# Reading an antibody interface with ribosomal protein bS16

The starting design is an antibody Fv that sits with its light chain against a helical face of the target and its heavy chain along the C-terminal tail. That target is small ribosomal subunit protein bS16 from Atribacterota.

Target sequence: MAVKLRLTKIGRKHAPYYRIVAIDSQKARDGKPVEILGNYSPIVNPPLWSVNFDRIQYWLSNGATMSDKVKALLKQTERPGIE

Starting design: VH: EVQLQQSGPELVQPGASVKISCKTSGYTFTSSTMHWVKQSHGKSLEWIGGINPGNDKTSYKQSFKDKATLTVDKSSSTAYMELNSLTSEDSAVYYCATRRFRYWGQGTLVTVSA VL: DILLTQSPAILSVSPGERVSFSCRASQSVYEVLHWFQQRINGSPRLLIEYADITVSGIPSRFSGSGSGTDFTLTINSVESEDIADYYCQQRKDDPPTFGSGTKLEIK

This is the structural model for those sequences.
């Protein structure tokens, strides 16, 4: 399974809301995610996000790759709360 | 601001036990695994184990399973590591670390001498 | 356990020079390889996560690269505050393991 970690936009045009997902890149291009790894709301200040880093770690430990947007999210280390 | 404050240095005799504390603030204590790391003088870092404060699940490096015991106190947001049956090989600086090793305590020096 | 071999044990460079640190894993860790700095009397400090992601707050002169078994940490213009020991860490397999370290000295 060739899994990629990506951000998927699921909010309205004026209220963007993102979901972090694991997707099997070898199946249908518009296929359902293998797992939902978290949510990210950039519209609030400070930005609100809920990310399951244990599951992100699991996929990366099994050879998953990351999109540039997921890498940018991981770069942030200072968000208190959910990990 | 995330802070991990460890208990002070310990000078102990062989065969004794020591309990090191790691008091946390500035983040949700139950949201991240607390890791413990050993560093002997002039040597590299060695992972001892980790504890998930949300469910108390622990994991240990095999060589430390009979040496270290990890616990937490959620009411005080404090993690503990107890080292038993101390020998000179246990003399080291011990660190707690959390949030994917982004935050580290200042280290606790343990010296085991006769 | 996955063995991480760092070479050389000591790097000695002049201020402003580019320096590279090597970390080799005994088996593939994919990209699950992290880098730490430890100054004298200090705690380790995470610099790079997942091979090439520079942690927020780390100076841009630090960068990482590699995948699989061969990894590199680079400082593109060394400053005096970079005098430290540098360690790689893998978290692909339990237990997490650290490399033996490379000491950076400034001439």
């Amino acid at each position: 399974m060739a899994v990629k970690l990506r951000l998927t936009k699921i909010g309205r045009k004026h209220a963007p809301y993102y979901r972090i997902v694991a997707i099997d890149s070898q199946k249908a291009r518009d296929g359902k995610p293998v797992e939902i790894l978290g949510n990210y709301s950039p519209i609030v200040n400070p930005p609100l996000w809920s990310v399951n880093f244990d599951r992100i770690q699991y996929w990366l430990s099994n050879g998953a790759t990351m999109s540039d947007k997921v890498k940018a999210l991981l770069k942030q280390t200072e968000r208190p709360g959910i990990e | 601001e995330v802070q991990l404050q460890q208990s002070g240095p310990e000078l102990v005799q062989p065969g004794a036990s020591v309990k090191i504390s790691c008091k946390t603030s500035g983040y949700t204590f139950t949201s991240s695994t607390m890791h413990w790391v050993k560093q002997s003088h002039g040597k590299s870092l060695e992972w001892i184990g980790g504890i998930n404060p949300g469910n108390d699940k622990t994991s240990y490096k095999q060589s430390f399973k009979d040496k270290a015991t990890l616990t937490v106190d959620k009411s005080s947001s404090t993690a503990y590591m107890e080292l038993n049956s101390l020998t000179s090989e246990d003399s080291a600086v011990y660190y707690c670390a959390t949030r994917r090793f982004r935050y580290w305590g200042q280290g606790t020096l343990v010296t085991v001498s006769a | 356990d996955i063995l991480l071999t760092q070479s050389p044990a000591i790097l000695s460079v002049s201020p402003g020079e580019r320096v590279s640190f090597s970390c080799r894993a005994s088996q593939s860790v994919y990209e699950v390889l992290h880098w730490f700095q430890q100054r004298i009397n200090g705690s380790p400090r995470l610099l790079i996560e997942y091979a090439d992601i520079t942690v927020s707050g780390i100076p841009s002169r630090f960068s990482g690269s590699g995948s699989g078994t061969d990894f590199t940490l680079t400082i593109n213009s060394v400053e005096s505050e970079d005098i430290a020991d540098y360690y790689c860490q893998q978290r692909k397999d339990d237990p997490p393991t650290f490399g033996s370290g490379t000491k950076l000295e400034i001439k």

All structures and binding effects here come from a prediction model, with no bench experiment behind them. Numbering runs sequentially along each chain rather than following an antibody scheme.

Light-chain V32, Y50 and I53 together cover a hydrophobic patch formed by target L60, M66 and L74, and light-chain D52 makes a salt bridge with target K71. Heavy-chain R99 and R100 both pair with E83, the target's last residue. Each mutant is built on the best design so far and compared with it.

## Contacts in CDR-L1, CDR-L2 and CDR-H3

The first mutant is light-chain Y30L, replacing a ring that lies across target S61, N62 and G63. It is predicted to diminish binding sharply, and the Fv can no longer be placed reliably. A branched leucine may be a poor substitute for a flat ring against this polar turn.

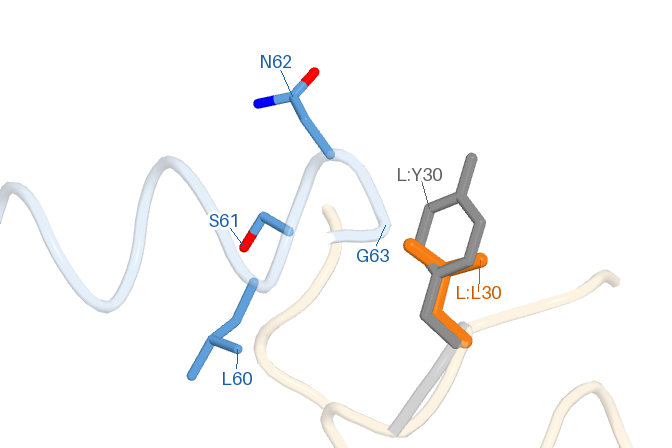
Light-chain Y30L overlaid on the earlier pose near target S61, N62 and G63, with the old side chain gray, the new one orange and the target blue. Here and below, any dashes link polar atoms that lie close in one sampled model; the text follows the consensus of the predictions, so the two can differ.

Next comes heavy-chain S31R+R99Y with light-chain I53D+V55I. Heavy-chain S31 grazes target G81 and E83, while heavy-chain R99 pairs with E83 and hydrogen-bonds to the R79 backbone. Light-chain I53 rests on target M66, K71, L74 and K75, and light-chain V55 brushes K75. The set is predicted to diminish binding greatly, leaving no dependable pose. Putting aspartate on a hydrophobic patch is a plausible cause, but no substitution is isolated.

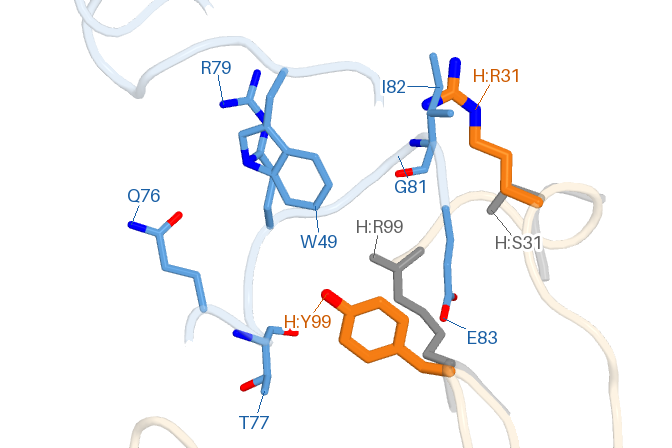
Heavy-chain R99Y+S31R overlaid on the earlier pose near target R79, G81 and E83.

Heavy-chain R99Y+R102K+Y103H with light-chain Y30L revisits two of those substitutions. It also changes heavy-chain R102, which hydrogen-bonds to the target's L74 backbone, and heavy-chain Y103, which bonds to target E78. This too is predicted to diminish binding severely, with the placement uncertain. Light-chain Y30L does that alone, so we learn little about the other three.

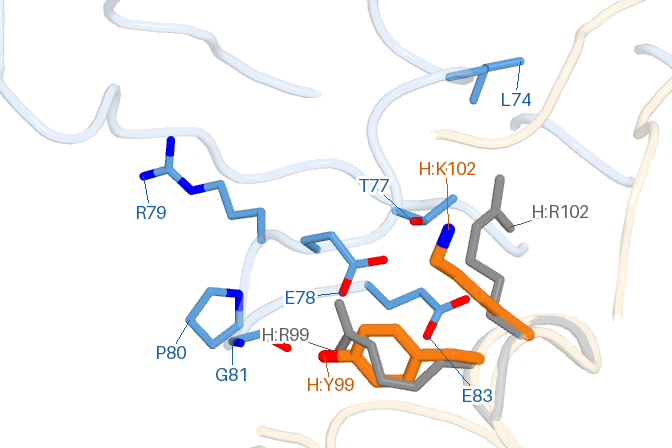
Heavy-chain R99Y+R102K overlaid on the earlier pose near target L74, R79 and E83.

Light-chain Y50K replaces a tyrosine that hydrogen-bonds to target Q57 and covers L60, M66 and L74. The swap is predicted to diminish binding heavily, and no clear pose emerges. Lysine probably cannot supply the ring's broad nonpolar surface, and it brings a charge that is costly to bury.

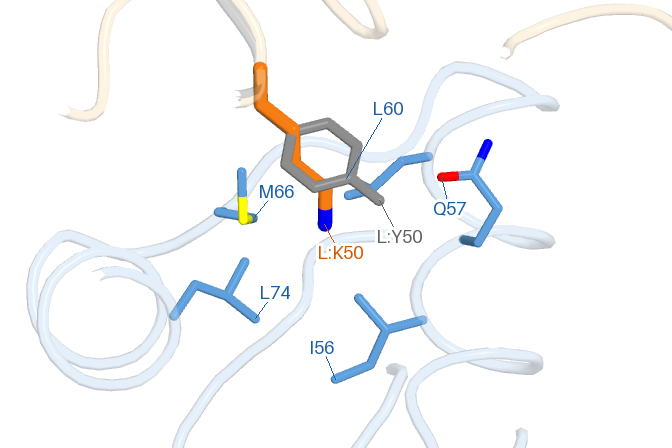
Light-chain Y50K overlaid on the earlier pose among target Q57, L60, M66 and L74.

## CDR-L1 beside the helices

Light-chain E31Q neutralizes a residue with no consistent target contact. It is predicted to boost binding and is carried forward as the best design so far. The glutamine only skims target K71, so the contacts do not explain the gain. One possibility is that a neutral side chain is easier to accommodate at the interface rim.

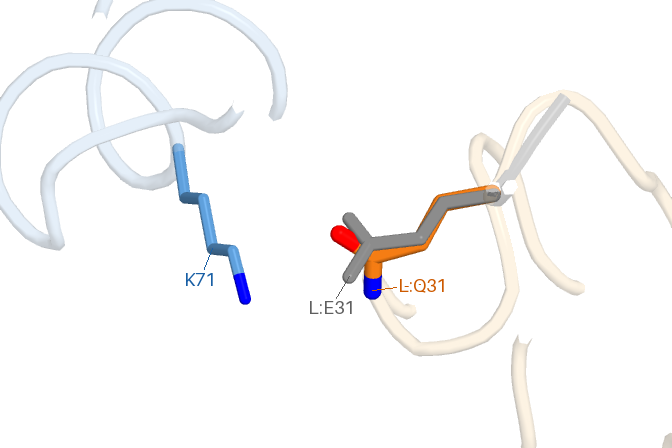
Light-chain E31Q near target K71.

Next door, light-chain V32I adds one carbon to a side chain resting on target L60. That small addition is predicted to diminish binding a great deal. The isoleucine reaches target S61 as well as L60, and light-chain Q31 gains a hydrogen bond to the target's A64 backbone, but heavy-chain R99 loses its salt bridge to E83. The extra bulk may shift the whole Fv, so added local contact need not mean a better fit.

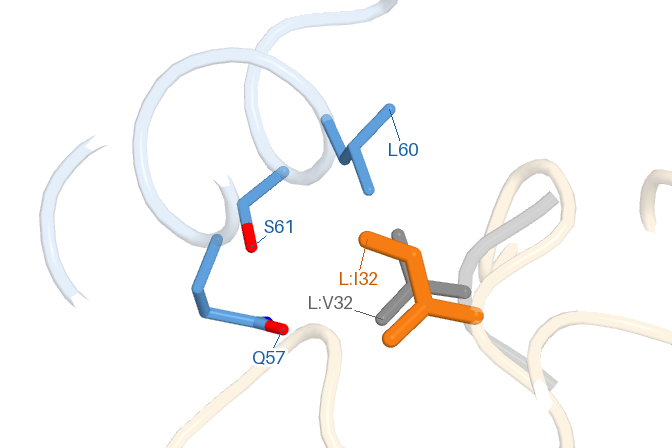
Light-chain V32I beside target Q57, L60 and S61.

## CDR-L2 and the edge of CDR-H1

Light-chain V55A trims a valine that has no stable contact in the current design. Predicted binding is essentially unchanged, and the substitution is not kept. Alanine just brushes target K75, which suggests the valine contributes little.

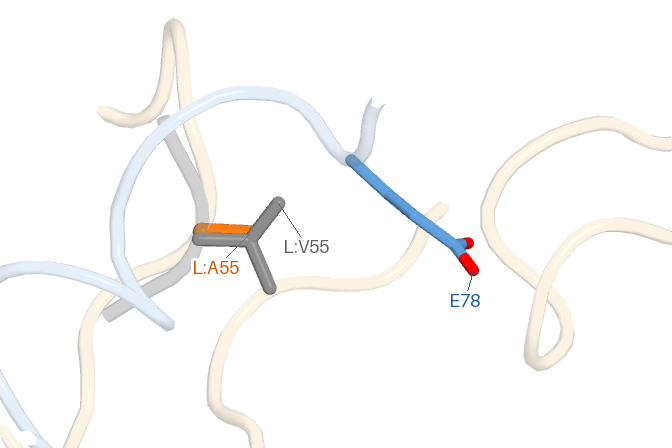
Light-chain V55A near target E78.

Heavy-chain T28M also alters a residue without a lasting contact. It is predicted to leave binding about the same and is set aside. Methionine finds no partner either, probably because this position lies outside the interface.

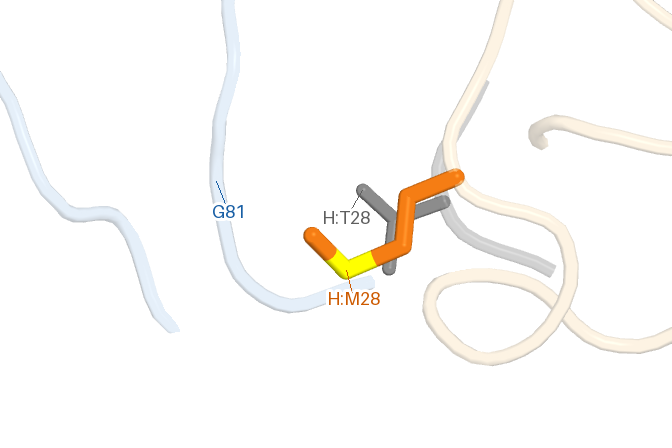
Heavy-chain T28M with target G81.

Light-chain Y50E puts an acid in place of the ring over target L60, M66 and L74 and its bond to Q57. The mutant is predicted to diminish binding drastically and has no trustworthy pose. With both charges faring badly, the likely requirement here is nonpolar coverage.

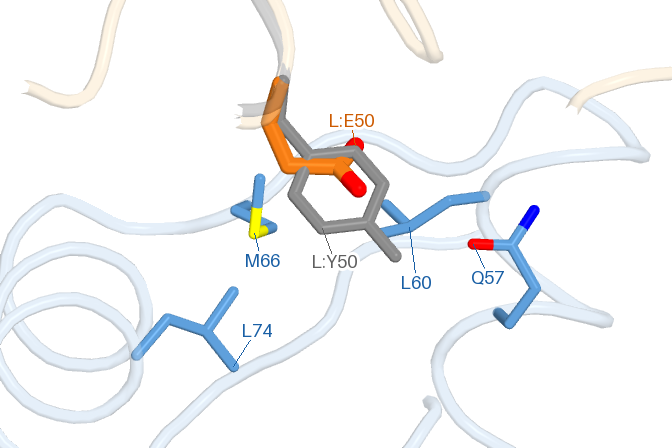
Light-chain Y50E overlaid on the earlier pose among target Q57, L60, M66 and L74.

Light-chain I53E changes the residue nestled among target M66, K71, L74 and K75. Despite the two lysines nearby, it is predicted to diminish binding steeply, and the pose becomes unreliable. Isoleucine presumably uses the lysines' hydrocarbon stems as part of a greasy pocket, where a carboxylate fits poorly.

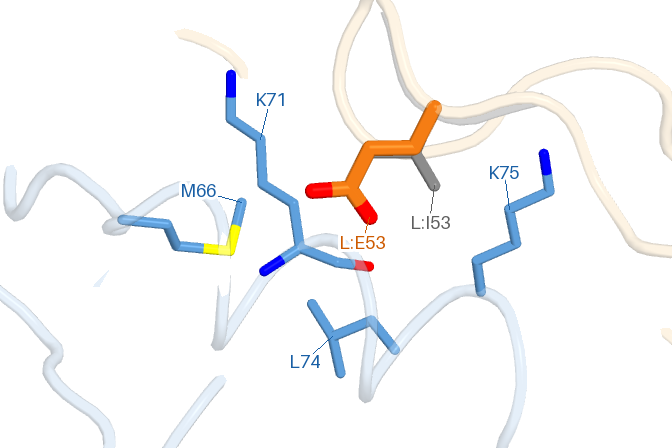
Light-chain I53E overlaid on the earlier pose among target M66, K71, L74 and K75.

Light-chain V55L lengthens the valine that makes no regular target contact. This is predicted to boost binding, and it joins light-chain E31Q in the best design so far. Leucine settles against target K75, and light-chain S56 gains a further hydrogen bond to that residue's backbone. Reach seems to matter, since neither valine nor alanine engages the lysine firmly.

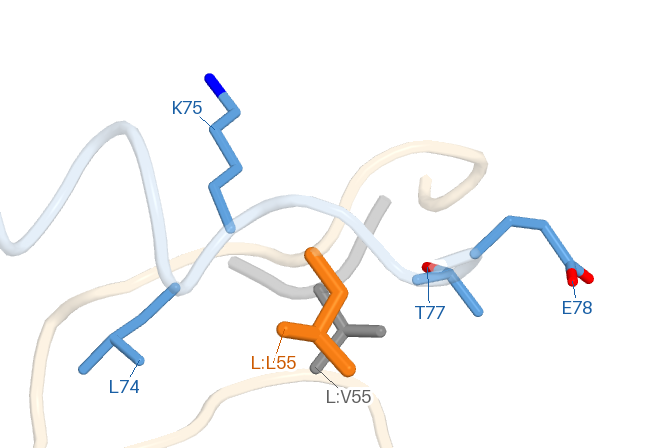
Light-chain V55L beside target L74, K75, T77 and E78.

## The heavy chain and the target's tail

The next mutant combines heavy-chain D56G+R99I with light-chain Y30G+P95T. Heavy-chain D56 and light-chain P95 have no persistent contacts, heavy-chain R99 by now only grazes target R79 and E83, and light-chain Y30 still covers target S61 to G63. Together they are predicted to boost binding, and all four are carried forward.

The new residues touch little. Heavy-chain I99 skims target T77, R79 and P80, light-chain G30 skims L60 and S61, and the other two stay out of contact. The gains appear in CDR-H1, where heavy-chain S31 meets target P80 and both it and heavy-chain S32 hydrogen-bond to the G81 backbone. Meanwhile, light-chain R91 and K92 lose backbone hydrogen bonds to target Q57 and S61.

Smaller side chains may let the Fv settle closer to the tail, though no single substitution can take the credit. Evidently light-chain Y30 is dispensable in this setting, even though leucine fared badly there earlier.

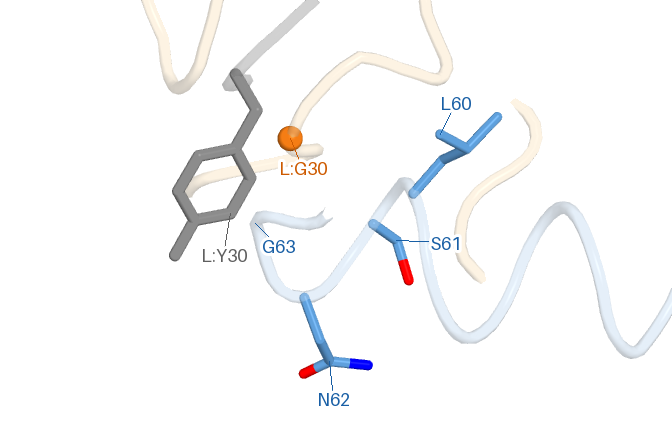
Light-chain Y30G beside target L60, S61, N62 and G63.

Heavy-chain K57E reverses a charge with no regular target partner. It is predicted to diminish binding markedly. The glutamate makes no contact either, yet heavy-chain S31 and S32 lose their hold on target P80 and G81. The effect looks indirect, perhaps through loop shape or long-range repulsion of the target's acidic C-terminus.

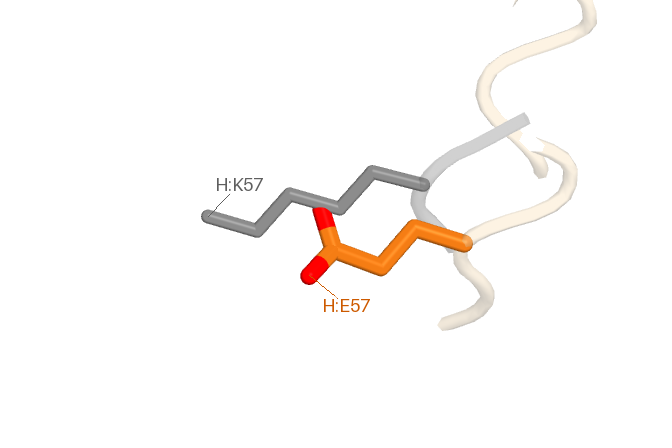
Heavy-chain K57E, with no target residue close enough to be drawn.

Heavy-chain R100W replaces an arginine that lies against target F53 and E83 and hydrogen-bonds to the R79 backbone. The change is predicted to diminish binding substantially. Tryptophan touches all three residues but lacks that bond. Target R79 now pairs with light-chain E49 while sitting near the like-charged heavy-chain R102. Contacts also vanish between heavy-chain S31 and target P80, light-chain Y50 and target M66, and light-chain L55 and target K75. The rigid ring apparently unsettles both halves of the interface.

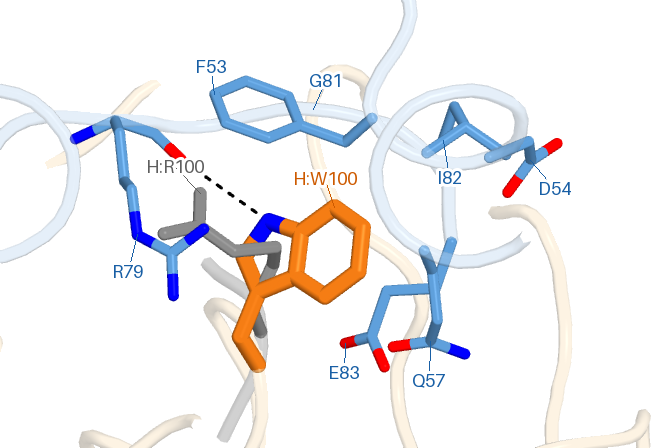
Heavy-chain R100W among target F53, R79 and E83.

## CDR-L1 and its partner loops

Light-chain V32Y enlarges a valine that now rests against target Q57, L60 and S61. It is predicted to diminish binding strongly, with no convincing pose. Taken with the isoleucine result, this suggests there is room for valine and little more.

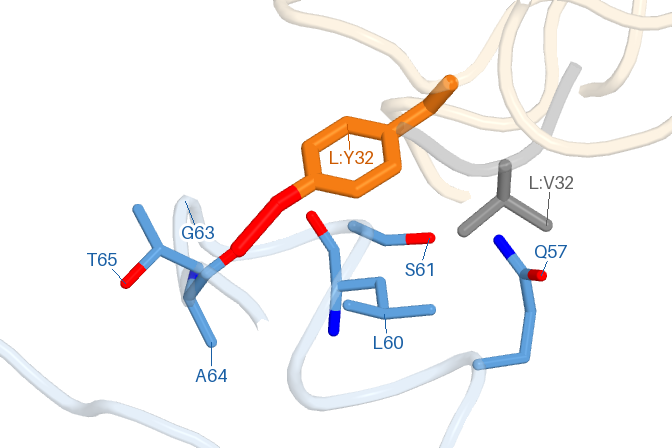
Light-chain V32Y overlaid on the earlier pose near target Q57, L60 and S61.

Light-chain V29Y+G30H+Q31V+I53E changes two residues that lightly touch target L60 and S61, a glutamine whose backbone bonds to that of L60, and the isoleucine in the M66 and L74 pocket. The combination is predicted to diminish binding by a wide margin, and its placement is unresolved. Light-chain I53E was damaging alone and could account for all of it.

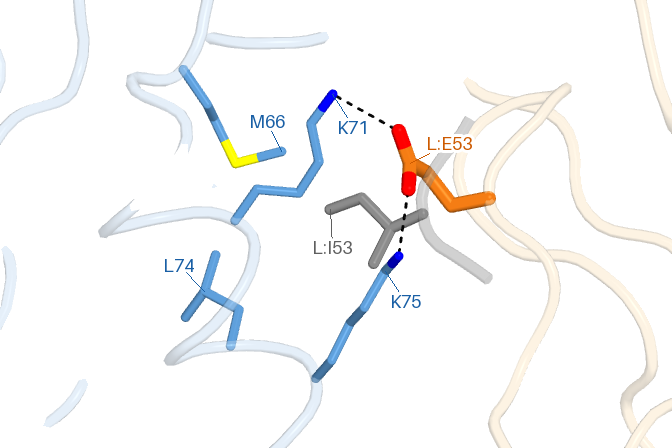
Light-chain I53E overlaid on the earlier pose beside target M66, K71, L74 and K75.

Heavy-chain N52D+I99R comes with light-chain G30H+Q31G. Beforehand, heavy-chain N52 rests on target I82 and heavy-chain I99 skims T77, R79 and P80. Light-chain G30 brushes target L60 and S61, and light-chain Q31 has its backbone bond to L60. This mutant is predicted to diminish binding considerably.

Heavy-chain D52 and light-chain G31 lose steady contact, heavy-chain R99 only grazes target R79, and light-chain H30 meets target G63. Light-chain R91 regains its bond to target Q57, but CDR-H1 lets go of P80 and G81. That partly reverses the earlier shift toward the tail, which may explain the drop, though the blame cannot be divided.

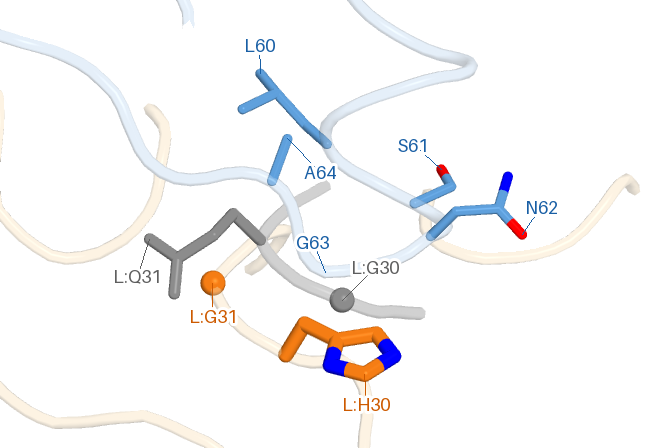
Light-chain G30H+Q31G beside target L60, S61 and G63.

## The whole interface

The best design overall carries heavy-chain D56G+R99I and light-chain Y30G+E31Q+V55L+P95T. It is predicted to bind far better than the start, and its interface is modelled with confidence.

Final design: VH: EVQLQQSGPELVQPGASVKISCKTSGYTFTSSTMHWVKQSHGKSLEWIGGINPGNGKTSYKQSFKDKATLTVDKSSSTAYMELNSLTSEDSAVYYCATIRFRYWGQGTLVTVSA VL: DILLTQSPAILSVSPGERVSFSCRASQSVGQVLHWFQQRINGSPRLLIEYADITLSGIPSRFSGSGSGTDFTLTINSVESEDIADYYCQQRKDDTPTFGSGTKLEIK

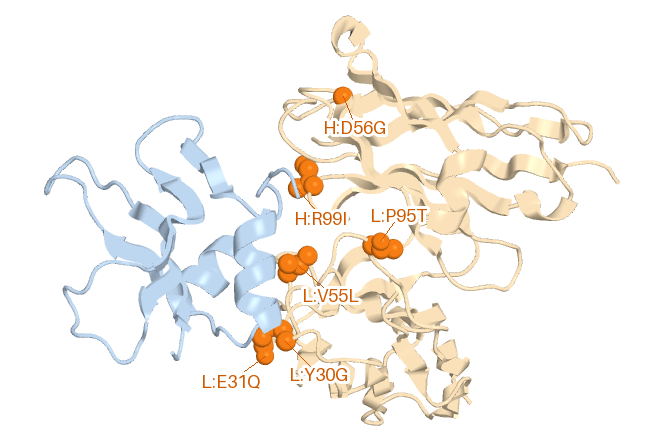
The final complex, with the target pale blue, the binder pale orange and side chains that differ from the start as orange spheres.

## What this target wants

The predictions favor nonpolar cover over target L60, M66 and L74: an aromatic at light-chain 50 that also bonds to Q57, isoleucine at light-chain 53, and a compact valine at light-chain 32. Around that core, they favor neutral glutamine at light-chain 31 and a leucine at light-chain 55 long enough to reach target K75. Light-chain D52 keeps its salt bridge to target K71, though it is never varied.

The tail is held largely by polar groups. Heavy-chain S31 and S32 bond to the target's G81 backbone, heavy-chain T33 and H35 to E83, and heavy-chain R100 and R102 to the backbone between L74 and R79. Of these, only the arginine at heavy-chain 100 is tested alone, and it is preferred to tryptophan. Glycine at light-chain 30 and isoleucine at heavy-chain 99 are supported only as part of their group.

The predictions argue against charge at light-chain 50, an acid at light-chain 53 or heavy-chain 57, extra bulk at light-chain 32, and leucine at light-chain 30 in the starting loop. Above all, they favor substitutions that keep the helical patch and the tail engaged at the same time.